The target is a heavy metal transport/detoxification protein from Ectothiorhodospira.

Target sequence: MSITLTLSNIQCGACANSIKKGLGQLPGVGQVDVDVATGNVTVDADPALRDTLVERLTELGFPEKNG

Starting binder sequence: SKFREISAEIEGGVAYIFFKGELIAESEIRNDEMVVSLLGTAGKRLGLSEKDAFEIFNEAMDEKFEKGISLEDVVIRFVERLRN

This is the structural model for those sequences.
């Protein structure tokens, strides 16, 4: 199962590392793939975790893109 | 190290990075994104390659995730590693 999110403020590989590690700490989260060029993040997790992932990313400084 | 004259001050949630007495970067450090931006700016002003800056930064951030150090400590650890 995977969740795809489009995030703001992803500018470089250091951002991608922070996102991968910040989400990977959450229980039930598997592989995290970050595409810096597009801002797309794919998370191996139960779809029920979507709001939790968005909240964590907002805390890290990478809010979901509206639109 | 050629960066021995680097220092950081943190006041009221804002980090100030100095090199040879000159302020080279400043930012609030409320979240990971702000710290990445701050240290990236400082690295560019110091002439660090993106590779070297990335490696030093990631070592400090790994400690945040593994040992629970604060974002303030990440900034301090970055500066300490440059001073070596």
């Amino acid at each position: 199962m995977s969740i795809t999110l489009t995030l703001s403020n992803i500018q470089c590989g250091a951002c991608a590392n922070s996102i991968k590690k910040g989400l990977g700490q959450l229980p039930g989260v598997g592989q995290v793939d970050v595409d810096v060029a597009t801002g797309n993040v794919t998370v191996d997790a139960d779809p029920a975790l979507r709001d939790t992932l968005v909240e964590r990313l907002t805390e890290l400084g990478f809010p979901e893109k509206n639109g | 190290s050629k960066f021995r004259e680097i220092s950081a001050e943190i006041e009221g949630g804002v980090a100030y990075i100095f090199f040879k007495g000159e302020l080279i970067a400043e930012s609030e450090i409320r979240n990971d994104e702000m710290v990445v931006s701050l240290l990236g700016t400082a690295g560019k002003r110091l002439g660090l390659s993106e590779k070297d800056a990335f490696e030093i930064f990631n070592e400090a951030m790994d400690e945040k995730f593994e040992k629970g150090i604060s974002l303030e400590d990440v900034v301090i650890r970055f500066v300490e590693r440059l001073r070596n």

All structures and all effects on binding described here are computed, not measured.

The first mutant makes two changes to the binder, Asp32Phe and Lys64Met. Asp32, in helix 1, hydrogen bonds to target Ser18 and meets target Leu60 through packing and a backbone hydrogen bond, while Lys64, in helix 2, has no lasting contact. The pair ranks far below the starting design, which remains the parent sequence. No reliable bound structure emerges. A bulky ring may fit poorly beside Ser18, but the two changes cannot be judged separately.

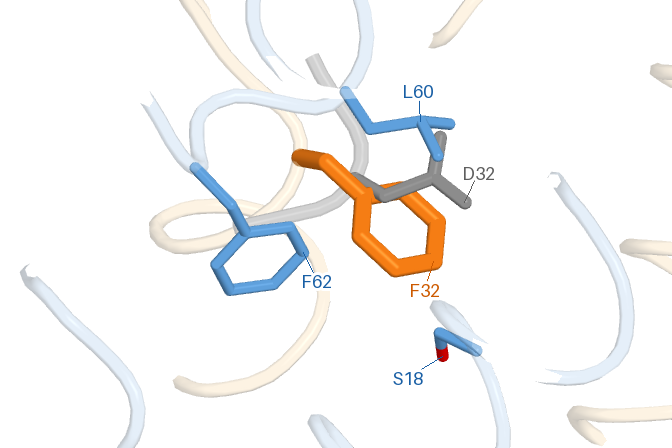
Asp32Phe near target Ser18, Leu60 and Phe62, with the old side chain gray, the new one orange and target residues blue. Throughout, dashed lines are the polar contacts of just the one model drawn; the text goes by what most predictions agree on, which may be fewer bonds.

Phe54Glu replaces a helix 2 ring that rests against target Gly13 and Ala14. The modelled interaction gets stronger, and this mutant becomes the parent sequence. Glu54 packs against Gly13, while binder Asp32 loses its hydrogen bond to target Ser18. Gly13 lies at the start of a target helix, where exposed backbone amides often favor a negative charge, which may explain the gain.

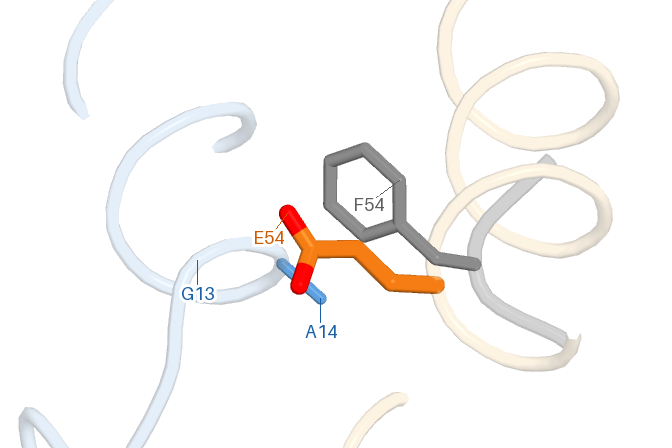
Phe54Glu beside target Gly13 and Ala14.

Phe57Lys and Asp62Leu come together in helix 2. Phe57 touches target Ala14, and Asp62 forms a hydrogen bond with target Asn17 and a salt bridge with target Lys21. The combination is predicted to weaken binding greatly, and the binder cannot be placed with confidence. Putting a charge against nonpolar Ala14 and removing the partner of Lys21 could each contribute.

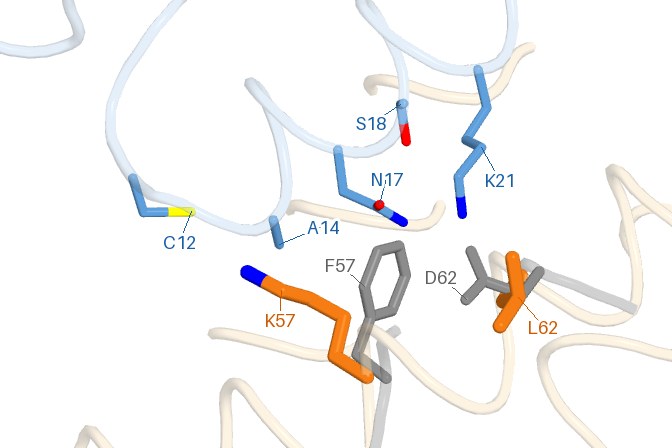
Phe57Lys and Asp62Leu, laid onto the parent's pose, with target Cys12, Ala14, Asn17, Ser18 and Lys21.

The next mutant combines Asn31Thr and Glu33Ser. Asn31, in a binder loop, lies against target Leu60 and Gly61. Glu33, in helix 1, touches target Asn9, Gly61 and Phe62 and shares a backbone hydrogen bond with Leu60. The mutant ranks about level with the parent sequence and is not kept. Thr31 preserves the loop contacts. Ser33 gives up Asn9 but hydrogen bonds to the Gly61 backbone, and binder Val36 reaches target Cys15, so small gains and losses may cancel.

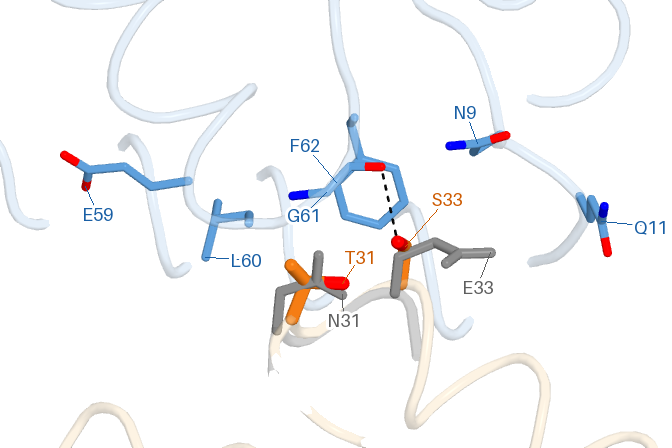
Asn31Thr and Glu33Ser with target Asn9, Leu60, Gly61 and Phe62.

Phe65Gln alters a helix 2 residue that lies across target Ser18, Lys21, Gly22 and Gln25, its backbone hydrogen bonded to Gln25. This mutant scores far below the parent sequence and yields no dependable pose. Because target Gly22 has no side chain, it probably leaves a shallow surface that a flat ring covers better than a flexible, polar amide.

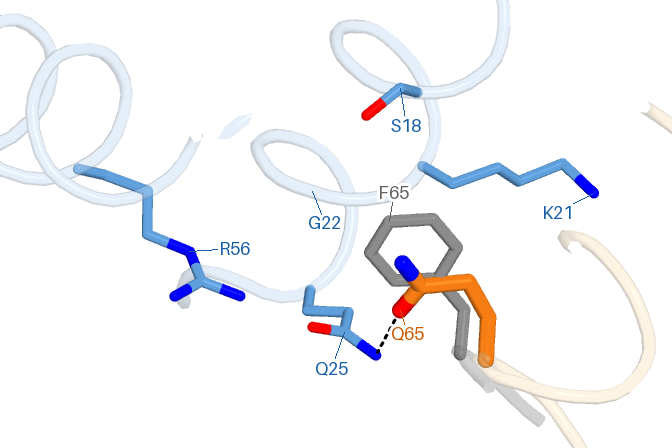
Phe65Gln facing target Ser18, Lys21, Gly22 and Gln25.

Phe57Asn and Asn58Trp change neighbors in helix 2 that touch target Ala14 and Asn17, respectively. Together they are predicted to be very harmful. The bound arrangement is too uncertain to show new contacts. Lost nonpolar cover over Ala14, crowding by the large tryptophan, or both could be responsible.

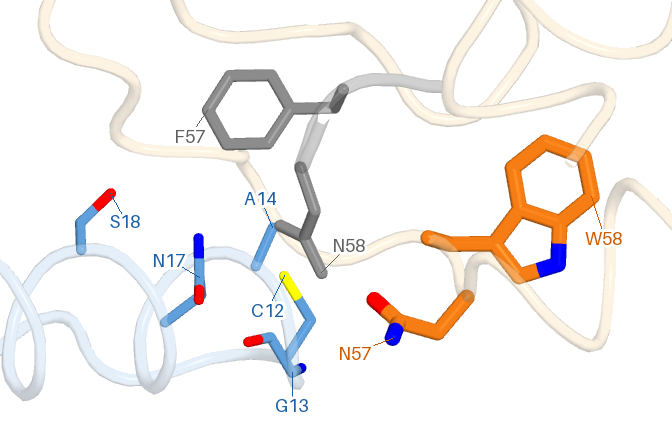
Phe57Asn and Asn58Trp, laid onto the parent's pose, near target Gly13, Ala14, Asn17 and Ser18.

Glu33Val returns to the helix 1 position beside target Asn9, Gly61 and Phe62. The modelled interaction gets weaker. Valine keeps those contacts and the backbone bond to target Leu60, and binder Asp32 even regains its bond to target Ser18, so the contacts do not explain the decline.

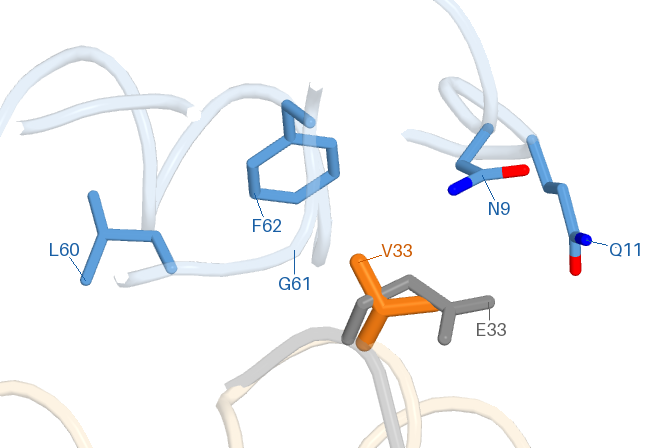
Glu33Val among target Asn9, Leu60, Gly61 and Phe62.

Phe65Ala trims the ring spanning target Ser18, Lys21, Gly22 and Gln25 to a methyl group. It ranks lower than the parent sequence. Ala65 retains the backbone bond to Gln25 but packs only against Lys21. The lost coverage probably outweighs the return of the bond between binder Asp32 and target Ser18.

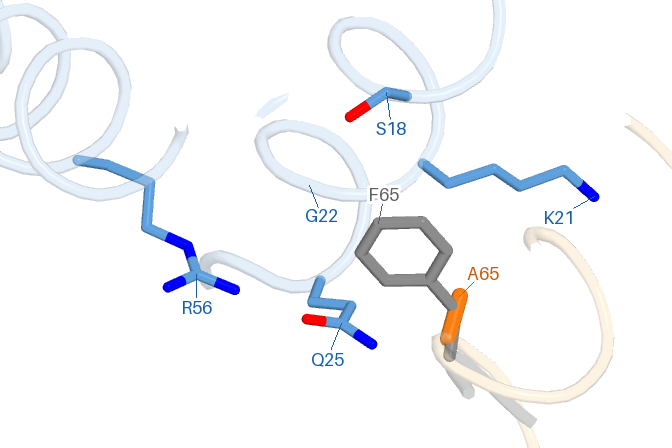
Phe65Ala opposite target Ser18, Lys21, Gly22 and Gln25.

Asn31Phe and Glu54Val alter the loop residue touching target Leu60 and Gly61 and the helix 2 residue touching target Gly13. Predicted binding weakens sharply. Phe31 contacts only Gly61, Val54 sits against target Ala14, and binder Asp32 and Glu33 lose packing with target Ser18 and Asn9, respectively. Either a disturbed loop or the missing charge near Gly13 might account for the drop.

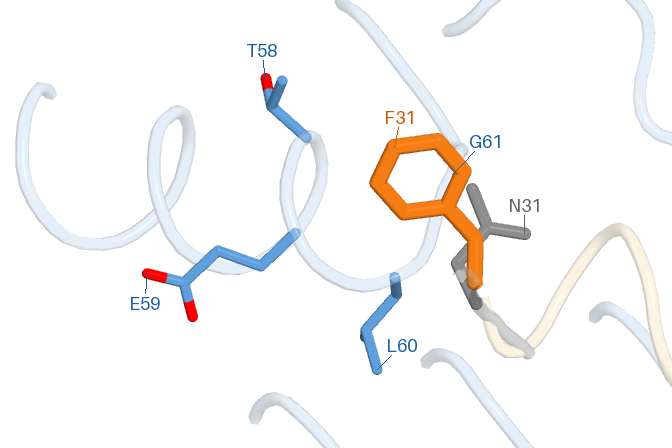
Asn31Phe near target Thr58, Glu59, Leu60 and Gly61.

Phe57Ile exchanges the ring over target Ala14 for a smaller, branched hydrocarbon. The mutant scores far above the parent sequence and takes its place. Ile57 still touches Ala14, so no new partner accounts for the gain. A plausible reading is that isoleucine keeps the site nonpolar while fitting more comfortably against the target helix.

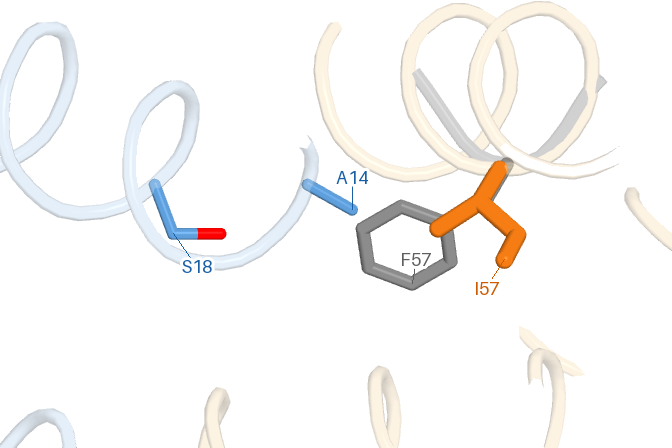
Phe57Ile beside target Ala14 and Ser18.

Val36Ile and Gly40Met both enlarge helix 1 residues. Val36 touches target Ala14, whereas Gly40 makes no consistent contact. The pair is predicted to strengthen binding, and both changes are carried forward. Ile36 reaches target Cys15 as well as Ala14, and Met40 meets target Cys12. Binder Glu54 now packs against Cys12 rather than Ala14 and hydrogen bonds to the target Gly13 backbone, while binder Asp32 again bonds to target Ser18. Fuller nonpolar packing around the cysteines likely helps, although neither change can be credited alone.

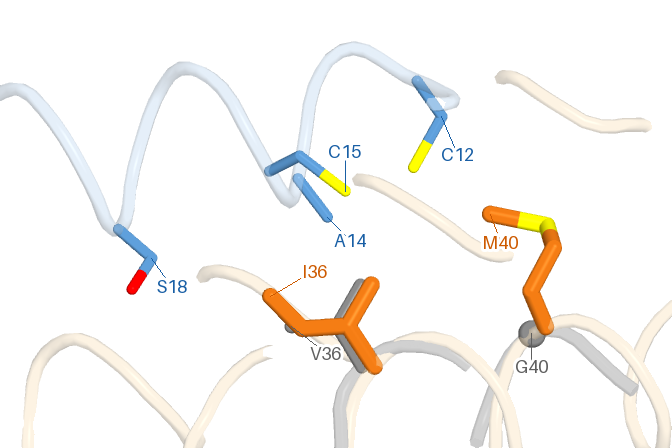
Val36Ile and Gly40Met with target Cys12, Ala14, Cys15 and Ser18.

Ser37Glu adds a charge at a helix 1 position that only grazes target Gln11. Predicted binding is essentially unchanged, and the parent sequence stays. Glu37 finds no stable partner, suggesting that it lies outside the working interface. Elsewhere, binder Asp32 gains packing with target Ser18 and binder Asn58 loses it with target Ala14.

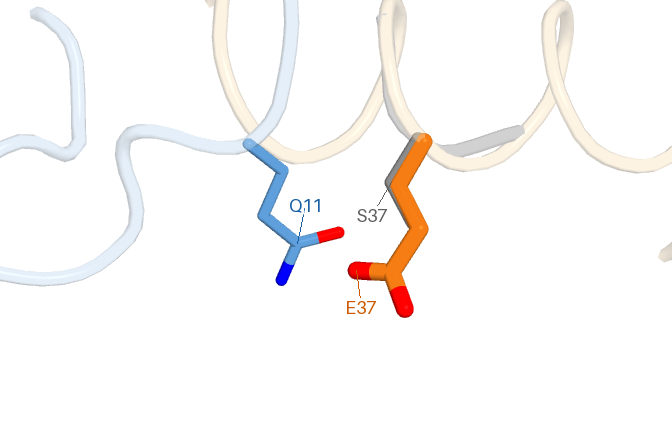
Ser37Glu near target Gln11.

Glu33Tyr and Ile57Tyr replace the residue beside target Asn9, Gly61 and Phe62 and the one over target Ala14. This mutant ranks lower. The tyrosines keep those contacts and add hydrogen bonds, Tyr33 to target Gln11 and Tyr57 to target Ser18, but binder Met40 and Glu54 both lose target Cys12. A ring at position 57 may hold the surfaces apart, consistent with Phe57Ile, though Tyr33 could share the blame. Extra hydrogen bonds do not guarantee a better rank.

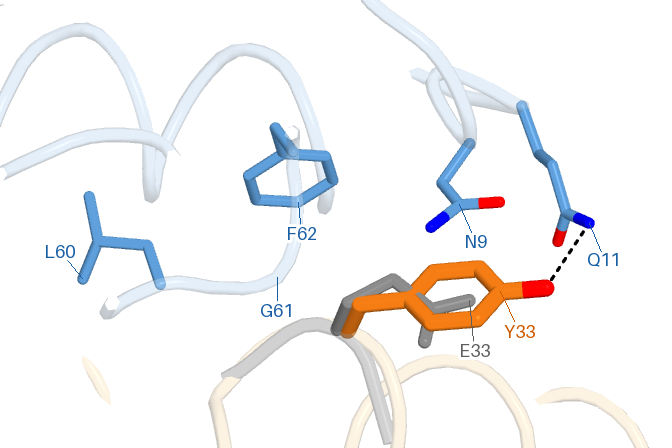
Glu33Tyr with target Asn9, Gln11, Leu60, Gly61 and Phe62.

Ser37Tyr puts an aromatic side chain where serine brushes target Gln11. The change is predicted to be harmless but brings no advantage, so it is left behind. Like glutamate, tyrosine makes no persistent contact here, which supports the view that this position contributes little.

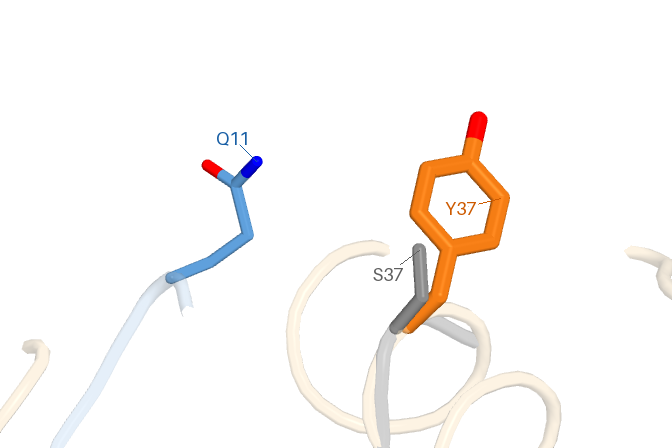
Ser37Tyr near target Gln11.

Phe65Glu substitutes an acid for the ring that, in the current parent sequence, covers target Ser18, Lys21 and Gly22. The modelled interaction gets weaker. Glu65 adds a hydrogen bond to target Gln25 but packs only against Lys21, without forming a salt bridge. The polar contact apparently cannot replace the broad face of the ring.

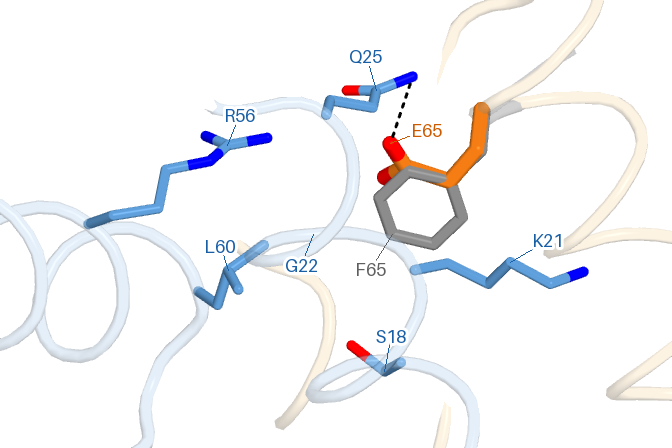
Phe65Glu facing target Ser18, Lys21, Gly22 and Gln25.

Glu33Pro changes the residue that touches target Asn9, Gly61 and Phe62 and bonds through its backbone to target Leu60. It scores about the same as the parent sequence and is not adopted. Proline keeps the packing but, having no amide hydrogen, loses the bond. Binder Asn31 and Asp32 also stop packing against Leu60, and binder Met40 leaves target Cys12. New contacts from Asp32 to target Ser18 and Phe62 may compensate, as may proline's good fit near the start of a helix.

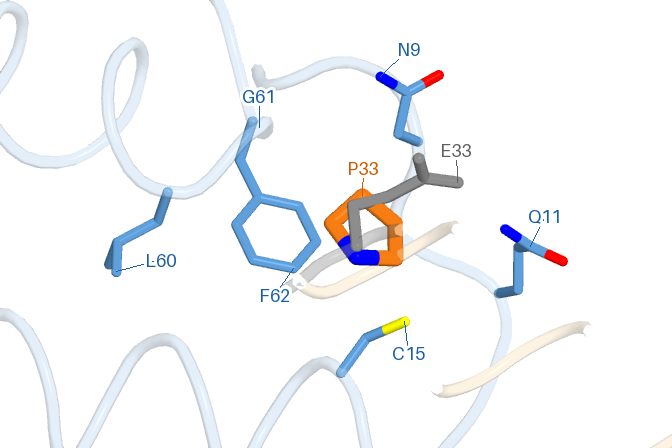
Glu33Pro among target Asn9, Leu60, Gly61 and Phe62.

Glu33Gln is paired with Phe65Glu, altering the contact with target Asn9, Gly61 and Phe62 along with the ring over target Ser18, Lys21 and Gly22. The combination is predicted to be harmful. Gln33 reproduces the contacts of glutamate, while Glu65 touches target Lys21 and Gln25 but leaves Ser18 and Gly22. Since Phe65Glu ranks lower by itself, it is the likelier cause.

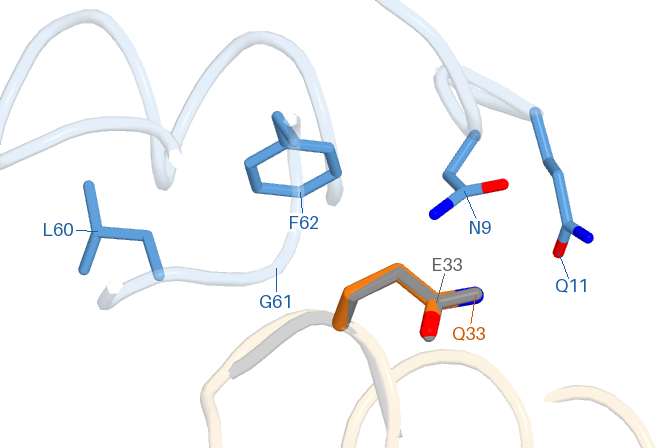
Glu33Gln beside target Asn9, Leu60, Gly61 and Phe62.

Asp32Pro and Glu33Ala remove adjacent acids whose backbones both bond to target Leu60. Asp32 also hydrogen bonds to target Ser18, and Glu33 touches target Asn9, Gly61 and Phe62. The ranking holds about steady, and the parent sequence is retained. Pro32 rests on Leu60 without either hydrogen bond, while Ala33 keeps its backbone bond and its packing with Gly61 and Phe62. Neither charge appears essential.

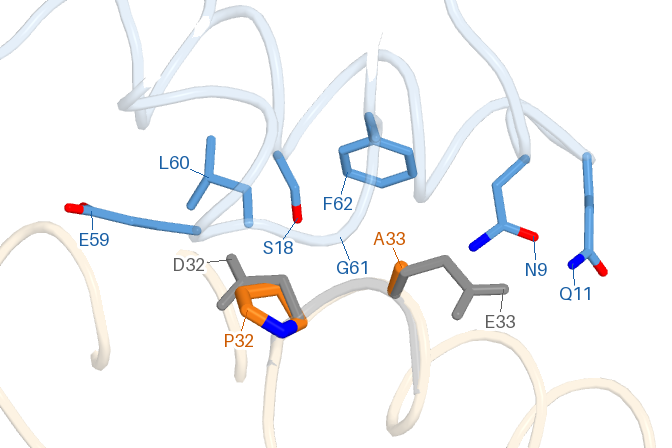
Asp32Pro and Glu33Ala with target Asn9, Ser18, Leu60, Gly61 and Phe62.

The best design in the series carries Val36Ile, Gly40Met, Phe54Glu and Phe57Ile. It ranks far above the start and has a confidently predicted interface.

Final binder sequence: SKFREISAEIEGGVAYIFFKGELIAESEIRNDEMVISLLMTAGKRLGLSEKDAEEIINEAMDEKFEKGISLEDVVIRFVERLRN

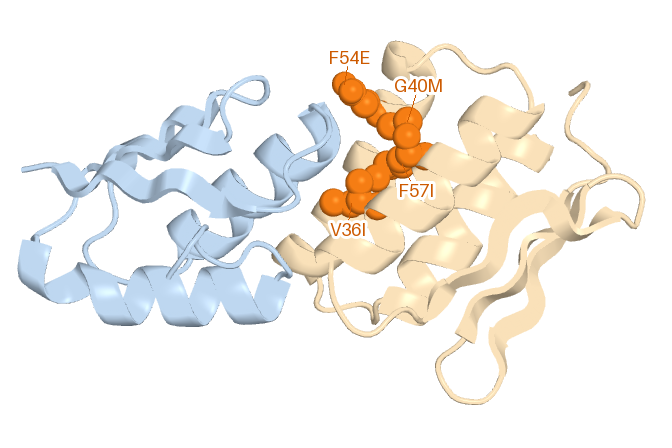
The whole final complex, with the target pale blue, the binder pale orange and side chains that differ from the start as orange spheres.

The predictions favor a binder that covers target Cys12, Ala14 and Cys15 with nonpolar, nonaromatic side chains. Isoleucine at binder position 57 has the clearest support, while Ile36 and Met40 are supported as a pair. Beside this patch, glutamate is preferred to phenylalanine at binder position 54, where it can accept a hydrogen bond from the target Gly13 backbone. Farther along the target helix, Ser18, Lys21 and Gly22 are best served by the ring of binder Phe65, which outranks glutamine, alanine and glutamate. Binder Asn58 and Asp62 supply polar partners for target Asn17 and Lys21 and seem worth keeping, although neither is changed alone.

Binder positions 31 to 33, which meet target Leu60, Gly61 and Phe62, accept several small residues and even proline at 32 or 33, but valine at 33 is disfavored. Position 37 tolerates both an acid and a ring. Mutants with paired changes also suggest, less firmly, avoiding aromatic residues at 31 to 33, valine at 54, lysine, asparagine or tyrosine at 57, tryptophan at 58 and leucine at 62.